# Stepwise mutation of a minibinder against an HTH cro/C1-type domain

The target was a bacterial HTH cro/C1-type domain-containing protein.

Target sequence: MDIREVFARNLRAARQAKGLSQEELAHRADIDRTYISSLERSVYNASIDVVERLATVLDIEACELLKRPPKEMPTELDD

Starting binder: SNFASLSDEEIRKMIRPKTLEFMRRNGGNNLLDYVQEIKMFILKRMGEGYVLKDEDINRIKALAFDVMKEMAAEQ

Structure prediction before any mutation:
Amino acid sequence: MDIREVFARNLRAARQAKGLSQEELAHRADIDRTYISSLERSVYNASIDVVERLATVLDIEACELLKRPPKEMPTELDD
Amino acid sequence: SNFASLSDEEIRKMIRPKTLEFMRRNGGNNLLDYVQEIKMFILKRMGEGYVLKDEDINRIKALAFDVMKEMAAEQ
């Protein structure tokens, strides 16, 4: 699985677990909403700064966004 | 077959020259491409047919992230 797809799935799952829309996440992280949308569509690369700001808002370790999700997920992507 | 026996420091030493090369070539903010390139680099160094477990791959990703942060900060 491509790293951009892993990141996109992890980002979407973590955002949804927090109950945030893309717009709400973008606002809290001070990032353009279209950039968030592009990341979740596996279209764009991410900088260290962007990844760390997202992780802070999502209350997770930054490296968790890079890790392959656990195999047998219940009904959702990686939490 | 001995990836798990490598210490974090041994893996970081393996990664650092490749990280420097990547940063010189790309000039910036390509963390995802960088992490993928490091994973493939380590896989190639372990040898043809070697299988990395998911936990090993995740460990590589975490170490690569740390190394890039350290080297970016060394300016």
């Amino acid at each position: 699985m491509d790293i951009r797809e892993v990141f996109a799935r992890n980002l979407r799952a973590a955002r949804q677990a927090k109950g945030l829309s893309q717009e709400e996440l973008a606002h809290r992280a001070d990032i353009d909403r279209t950039y968030i949308s592009s990341l979740e569509r596996s279209v764009y690369n991410a900088s260290i700064d962007v990844v760390e700001r997202l992780a802070t808002v999502l209350d997770i370790e930054a490296c968790e966004l890079l890790k392959r999700p656990p195999k047998e997920m219940p009904t959702e992507l990686d939490d | 077959s001995n990836f798990a026996s490598l210490s974090d420091e041994e893996i970081r030493k393996m990664i650092r020259p490749k990280t420097l090369e990547f940063m010189r070539r790309n000039g910036g903010n390509n963390l995802l491409d960088y992490v993928q390139e490091i994973k493939m680099f380590i896989l190639k160094r372990m040898g043809e047919g070697y299988v990395l477990k998911d936990e090993d791959i995740n460990r590589i990703k975490a170490l690569a992230f740390d190394v890039m942060k350290e080297m970016a900060a060394e300016q």

All structures and binding outcomes described here were predicted by computation, and none was measured experimentally.

## Step 1: p.Asn58Asp

The mutation p.Asn58Asp scored above the starting design and became the reference. Both residues, in binder helix 3, touched target Lys67 and hydrogen-bonded to the Arg68 backbone. With contacts unchanged, the gain may have come from negative charge beside these basic residues.

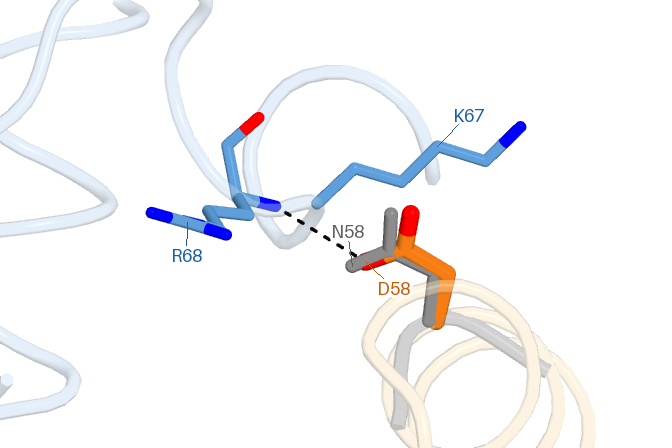
Binder p.Asn58Asp beside target Lys67 and Arg68, with the old side chain gray, the new one orange and target residues blue. Throughout, dashed lines are the polar contacts of just the one model drawn; the discussion ignores those that don't recur across predictions.

## Step 2: p.Lys39Leu/p.Gly49Lys/p.Met68Leu

The calculation favored p.Lys39Leu/p.Gly49Lys/p.Met68Leu, which was carried forward. Binder positions 39 and 49 made no lasting target contact before or after, while Leu68 lay against target Ile48 as methionine had. Binder Val35 gained contact with target Ile3, but other contacts lapsed, and no single mutation could be credited.

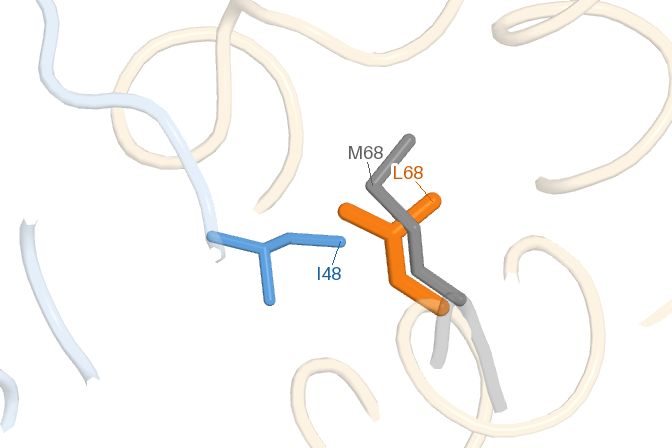
Binder p.Met68Leu beside target Ile48.

## Step 3: p.Gln36Phe

A large predicted loss followed p.Gln36Phe. Glutamine, in binder helix 2, had touched target Ile3 and hydrogen-bonded to its backbone, which a phenylalanine side chain cannot do. The variant could not be placed reliably, leaving the cause uncertain.

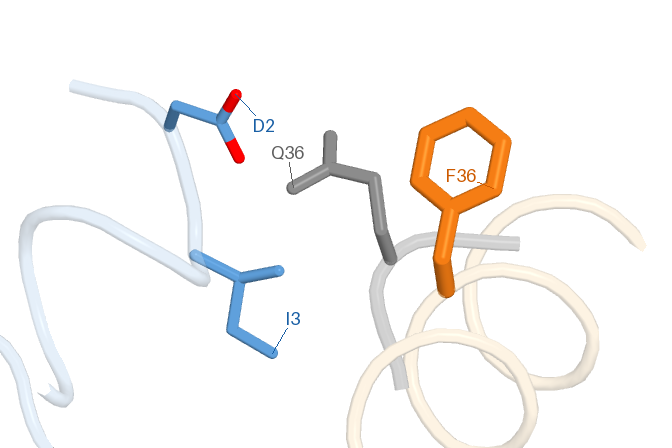
Binder p.Gln36Phe with target Asp2 and Ile3.

## Step 4: p.Lys61Ile/p.Phe65Met/p.Leu68Asn

With p.Lys61Ile/p.Phe65Met/p.Leu68Asn, the modelled interface deteriorated sharply. Binder Ile61 lost lysine's hydrogen bond to the target Leu66 backbone and its contact with Ile3. Binder Met65 no longer reached target Ile48 or Val51, and binder Asn68 only grazed Ile48. Together, the changes probably left this hydrophobic surface poorly covered.

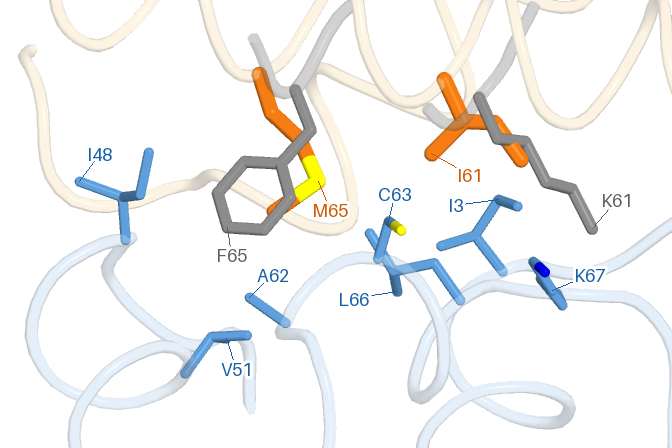
Binder p.Lys61Ile/p.Phe65Met near target Ile3, Ile48, Val51 and Leu66.

## Step 5: p.Asn29Ser/p.Lys61Met/p.Lys69Arg

The combination p.Asn29Ser/p.Lys61Met/p.Lys69Arg scored far below the reference and gave no dependable pose. Binder Asn29 had been peripheral, whereas Lys61 had hydrogen-bonded to target Leu66, and binder Lys69 had formed a salt bridge with target Glu52. Disturbing either lysine may have mattered.

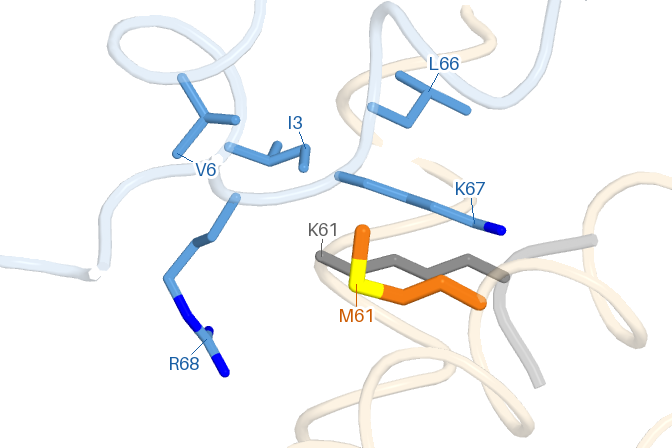
Binder p.Lys61Met near target Ile3 and Leu66.

## Step 6: p.Leu32Ala

Truncation by p.Leu32Ala was predicted to impair binding severely. Leucine had nestled among target Ile3, Arg4, Phe7, Asn45 and Ala46, a patch that alanine was presumably too small to fill. The binder shifted, and its Ala32 formed a backbone hydrogen bond with target Ile48 instead.

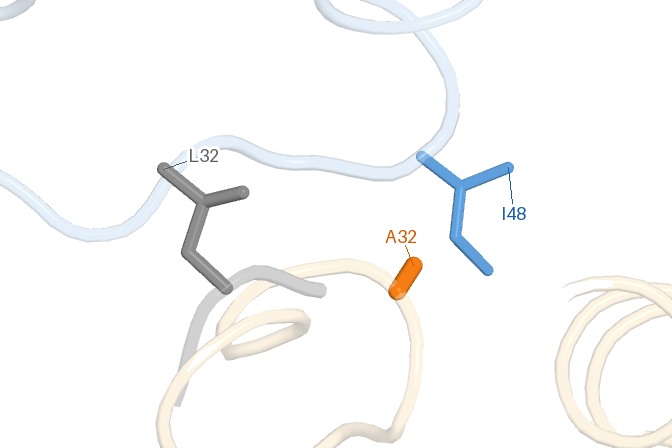
Binder p.Leu32Ala beside target Ile48, with the old binder superimposed on the new pose.

## Step 7: p.Leu31Phe

The calculation strongly disfavored p.Leu31Phe. Phenylalanine kept leucine's contacts with target Ala46 and Val51 and added Asn45, Ser47, Ile48 and Leu66. However, binder Phe65 lost target Val51 and Cys63, suggesting that the rings competed for one surface.

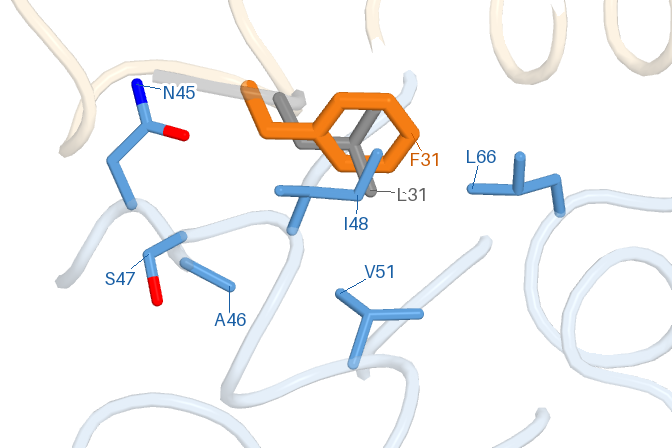
Binder p.Leu31Phe among target Ala46, Ile48, Val51 and Leu66.

## Step 8: p.Leu68Arg

The p.Leu68Arg variant scored below the reference. Arginine still touched target Ile48, but binder Phe65 again lost target Val51 and Cys63. A charged group probably suited this nonpolar neighborhood less well than leucine.

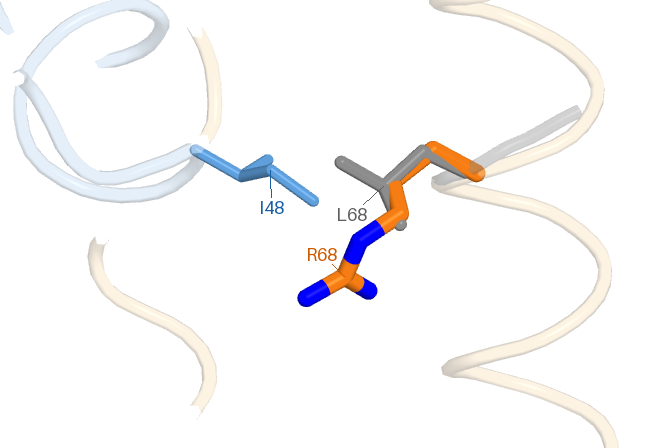
Binder p.Leu68Arg beside target Ile48.

## Step 9: p.Gly28Val/p.Val35Phe/p.Gln36Phe

Together, p.Gly28Val/p.Val35Phe/p.Gln36Phe were predicted to improve binding and entered the reference. The pose shifted, and binder Phe36 took over the patch formerly held by Leu32: target Ile3, Arg4, Phe7, Asn45 and Ala46. Binder position 35 moved from target Ile3 to Ser47, Ile48, Val51 and Leu66. Binder Leu32 now made a backbone hydrogen bond with target Ile48, while the binder's loop residue Val28 had no persistent contact.

Because Phe36 alone had been strongly disfavored, its value apparently depended on the accompanying mutations and the new pose.

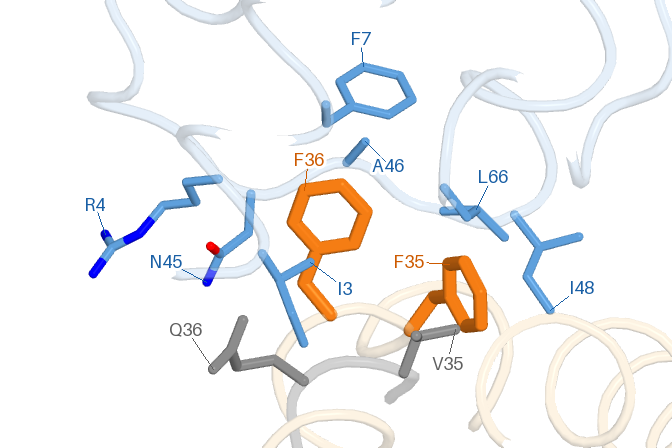
Binder p.Val35Phe/p.Gln36Phe against target Ile3, Phe7, Ile48 and Leu66, with the old binder superimposed on the new pose.

## Step 10: p.Leu32Phe

Enlargement by p.Leu32Phe brought a predicted loss. The residue kept its backbone bond and packing with target Ile48 and also reached Asp49. Binder Phe35, Glu37 and Leu68 each lost some packing, perhaps because the added bulk displaced them.

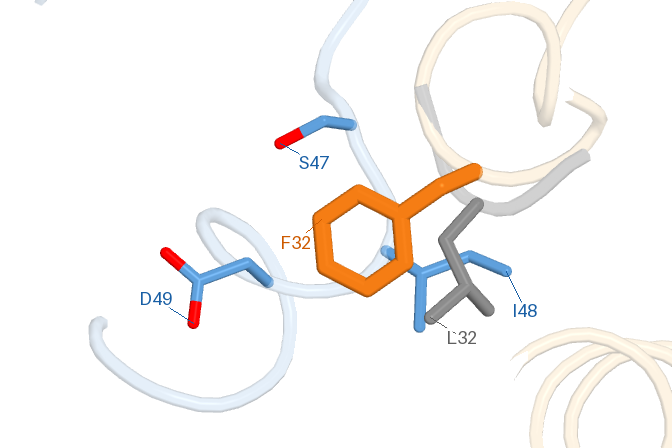
Binder p.Leu32Phe beside target Ser47, Ile48 and Asp49.

## Step 11: p.Phe35Val

The reversion p.Phe35Val scored far below the reference. Valine abandoned the target surface around Ile48 and Val51 for Ile3, earlier contacts of binder residues 30 and 31 returned, and binder Phe36 lost target Arg4. The ring at position 35 therefore appeared to hold the newer pose in place.

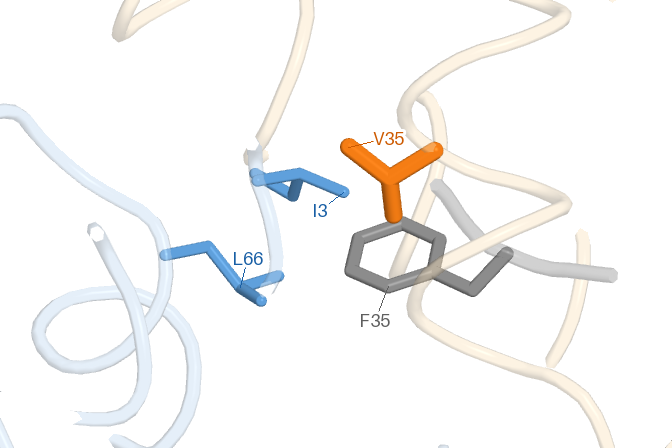
Binder p.Phe35Val with target Ile3 and Leu66, the old binder overlaid on the new pose.

## Step 12: p.Phe36His

The mutation p.Phe36His was heavily disfavored by the calculation, and no trustworthy pose emerged. Histidine, though aromatic, is smaller and more polar, and probably could not replace phenylalanine against target Ile3 and Phe7.

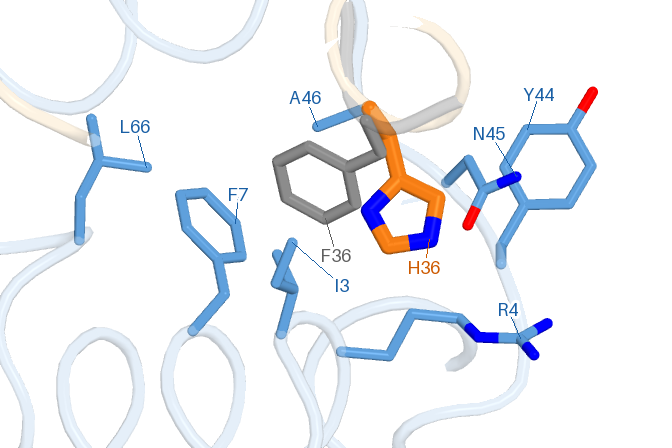
Binder p.Phe36His near target Ile3, Arg4 and Phe7, with the variant overlaid on the earlier pose.

## Step 13: p.Phe36Lys

For p.Phe36Lys, the predicted loss was also large and the placement unreliable. A flexible, charged side chain was presumably a poor match for the largely nonpolar patch that the ring had covered.

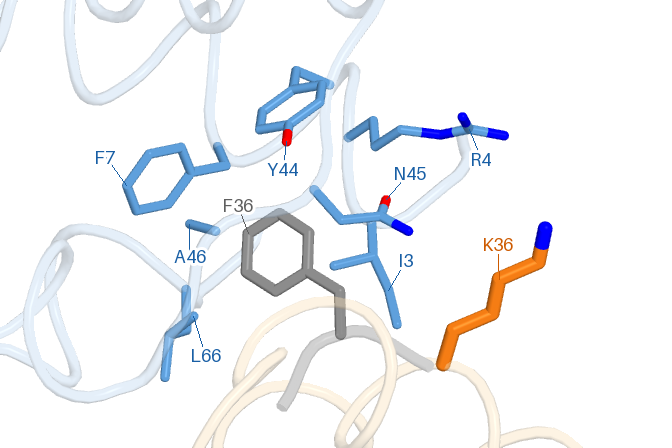
Binder p.Phe36Lys near target Ile3, Arg4 and Phe7, with the variant overlaid on the earlier pose.

## Step 14: p.Phe35Asn/p.Leu39Phe/p.Asp54Gln

Under p.Phe35Asn/p.Leu39Phe/p.Asp54Gln, the modelled interface deteriorated greatly. Binder Asn35 touched only target Asn45, while binder Phe39 extended from target Ile3 to the vacated Ile48 and Leu66. At binder position 54, a hydrogen bond replaced the salt bridge with target Arg68. The new ring apparently could not offset the other changes.

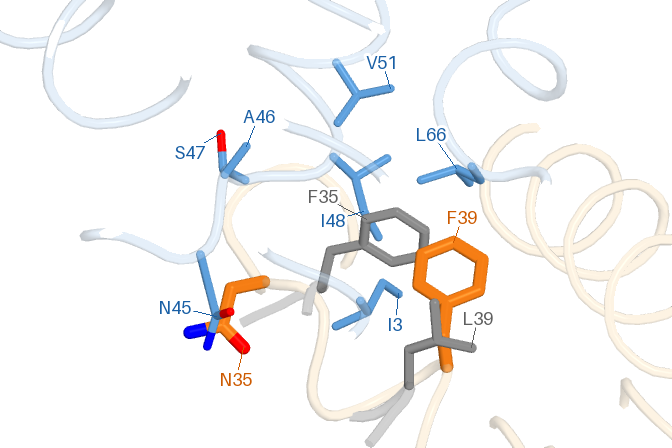
Binder p.Phe35Asn/p.Leu39Phe among target Ile3, Asn45, Ile48 and Leu66.

## Step 15: p.Glu37Tyr/p.Lys61Glu/p.Lys69Val

The set p.Glu37Tyr/p.Lys61Glu/p.Lys69Val was predicted to impair binding greatly, leaving the pose unresolved. The original side chains had made polar links to target Asn45, the Leu66 backbone and Glu52, respectively. Their removal was a plausible cause, although the effects could not be separated.

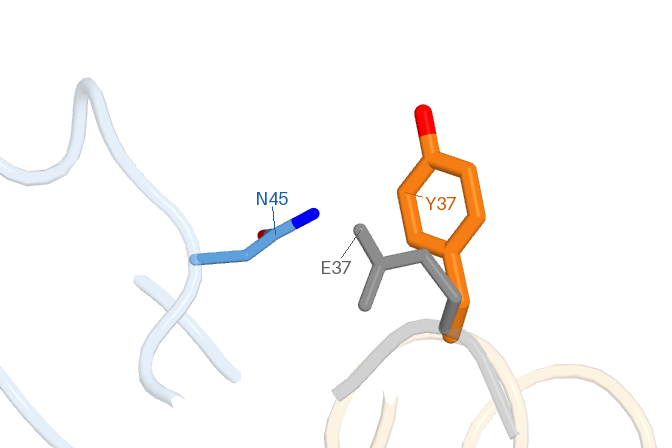
Binder p.Glu37Tyr beside target Asn45, with the variant overlaid on the earlier pose.

## Step 16: p.Leu39Ile

The p.Leu39Ile variant scored far below the reference. Both isomers touched target Ile3, but binder Phe65 and Leu68 lost target Leu66 and Ile48, respectively. Branching nearer the backbone may have disturbed helix packing, though the contacts hardly explained so large an effect.

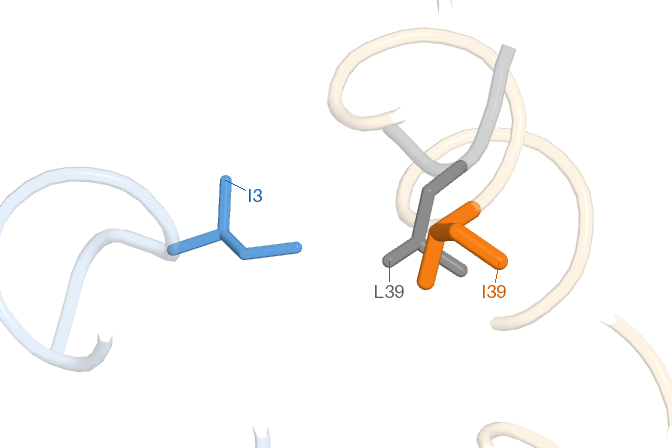
Binder p.Leu39Ile beside target Ile3.

## Step 17: p.Leu32Ala

Applied to the current reference, p.Leu32Ala gave a predicted gain and was retained. Alanine preserved the backbone hydrogen bond and packing with target Ile48, although binder Leu68 lost touch with that residue. Unlike in step 6, binder Phe36 filled the patch around target Phe7, probably making leucine dispensable. No new contact explained the gain itself.

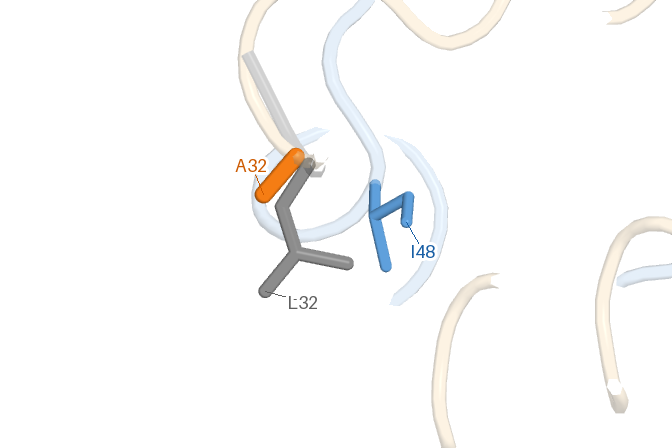
Binder p.Leu32Ala beside target Ile48.

## The accumulated mutations

The best design came from step 17 and scored far above the start, with a confidently predicted interface. It carried p.Gly28Val/p.Leu32Ala/p.Val35Phe/p.Gln36Phe/p.Lys39Leu/p.Gly49Lys/p.Asn58Asp/p.Met68Leu.

Final binder: SNFASLSDEEIRKMIRPKTLEFMRRNGVNNLADYFFEILMFILKRMGEKYVLKDEDIDRIKALAFDVLKEMAAEQ

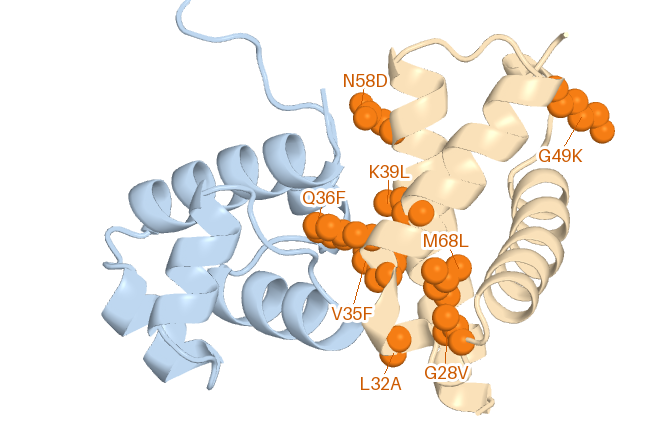
The final complex, with the target pale blue, the binder pale orange and mutated side chains as orange spheres.

The predictions favored a hydrophobic center supplied by binder helices 2 and 3. Phenylalanine at position 36 covered the patch around target Ile3 and Phe7, while phenylalanines at 35 and 65 covered target Ile48, Val51 and Leu66. Binder Leu39 and Met40 lay against target Ile3. With those rings present, position 32 was best kept small, bonding to target Ile48 through its backbone.

Around this center, the favored design placed acidic residues at 54 and 58 against target Arg68, glutamate at 37 against target Asn45, and lysines at 61 and 69 against the target Leu66 backbone and Glu52. Of these positions, only 58 was varied alone.

The calculation disfavored smaller or polar replacements for binder Phe35 and Phe36, additional rings at 31 or 32, isoleucine at 39 and arginine at 68. These preferences could depend on context: Phe36 was favored only alongside Phe35, and Ala32 only once both rings were in place.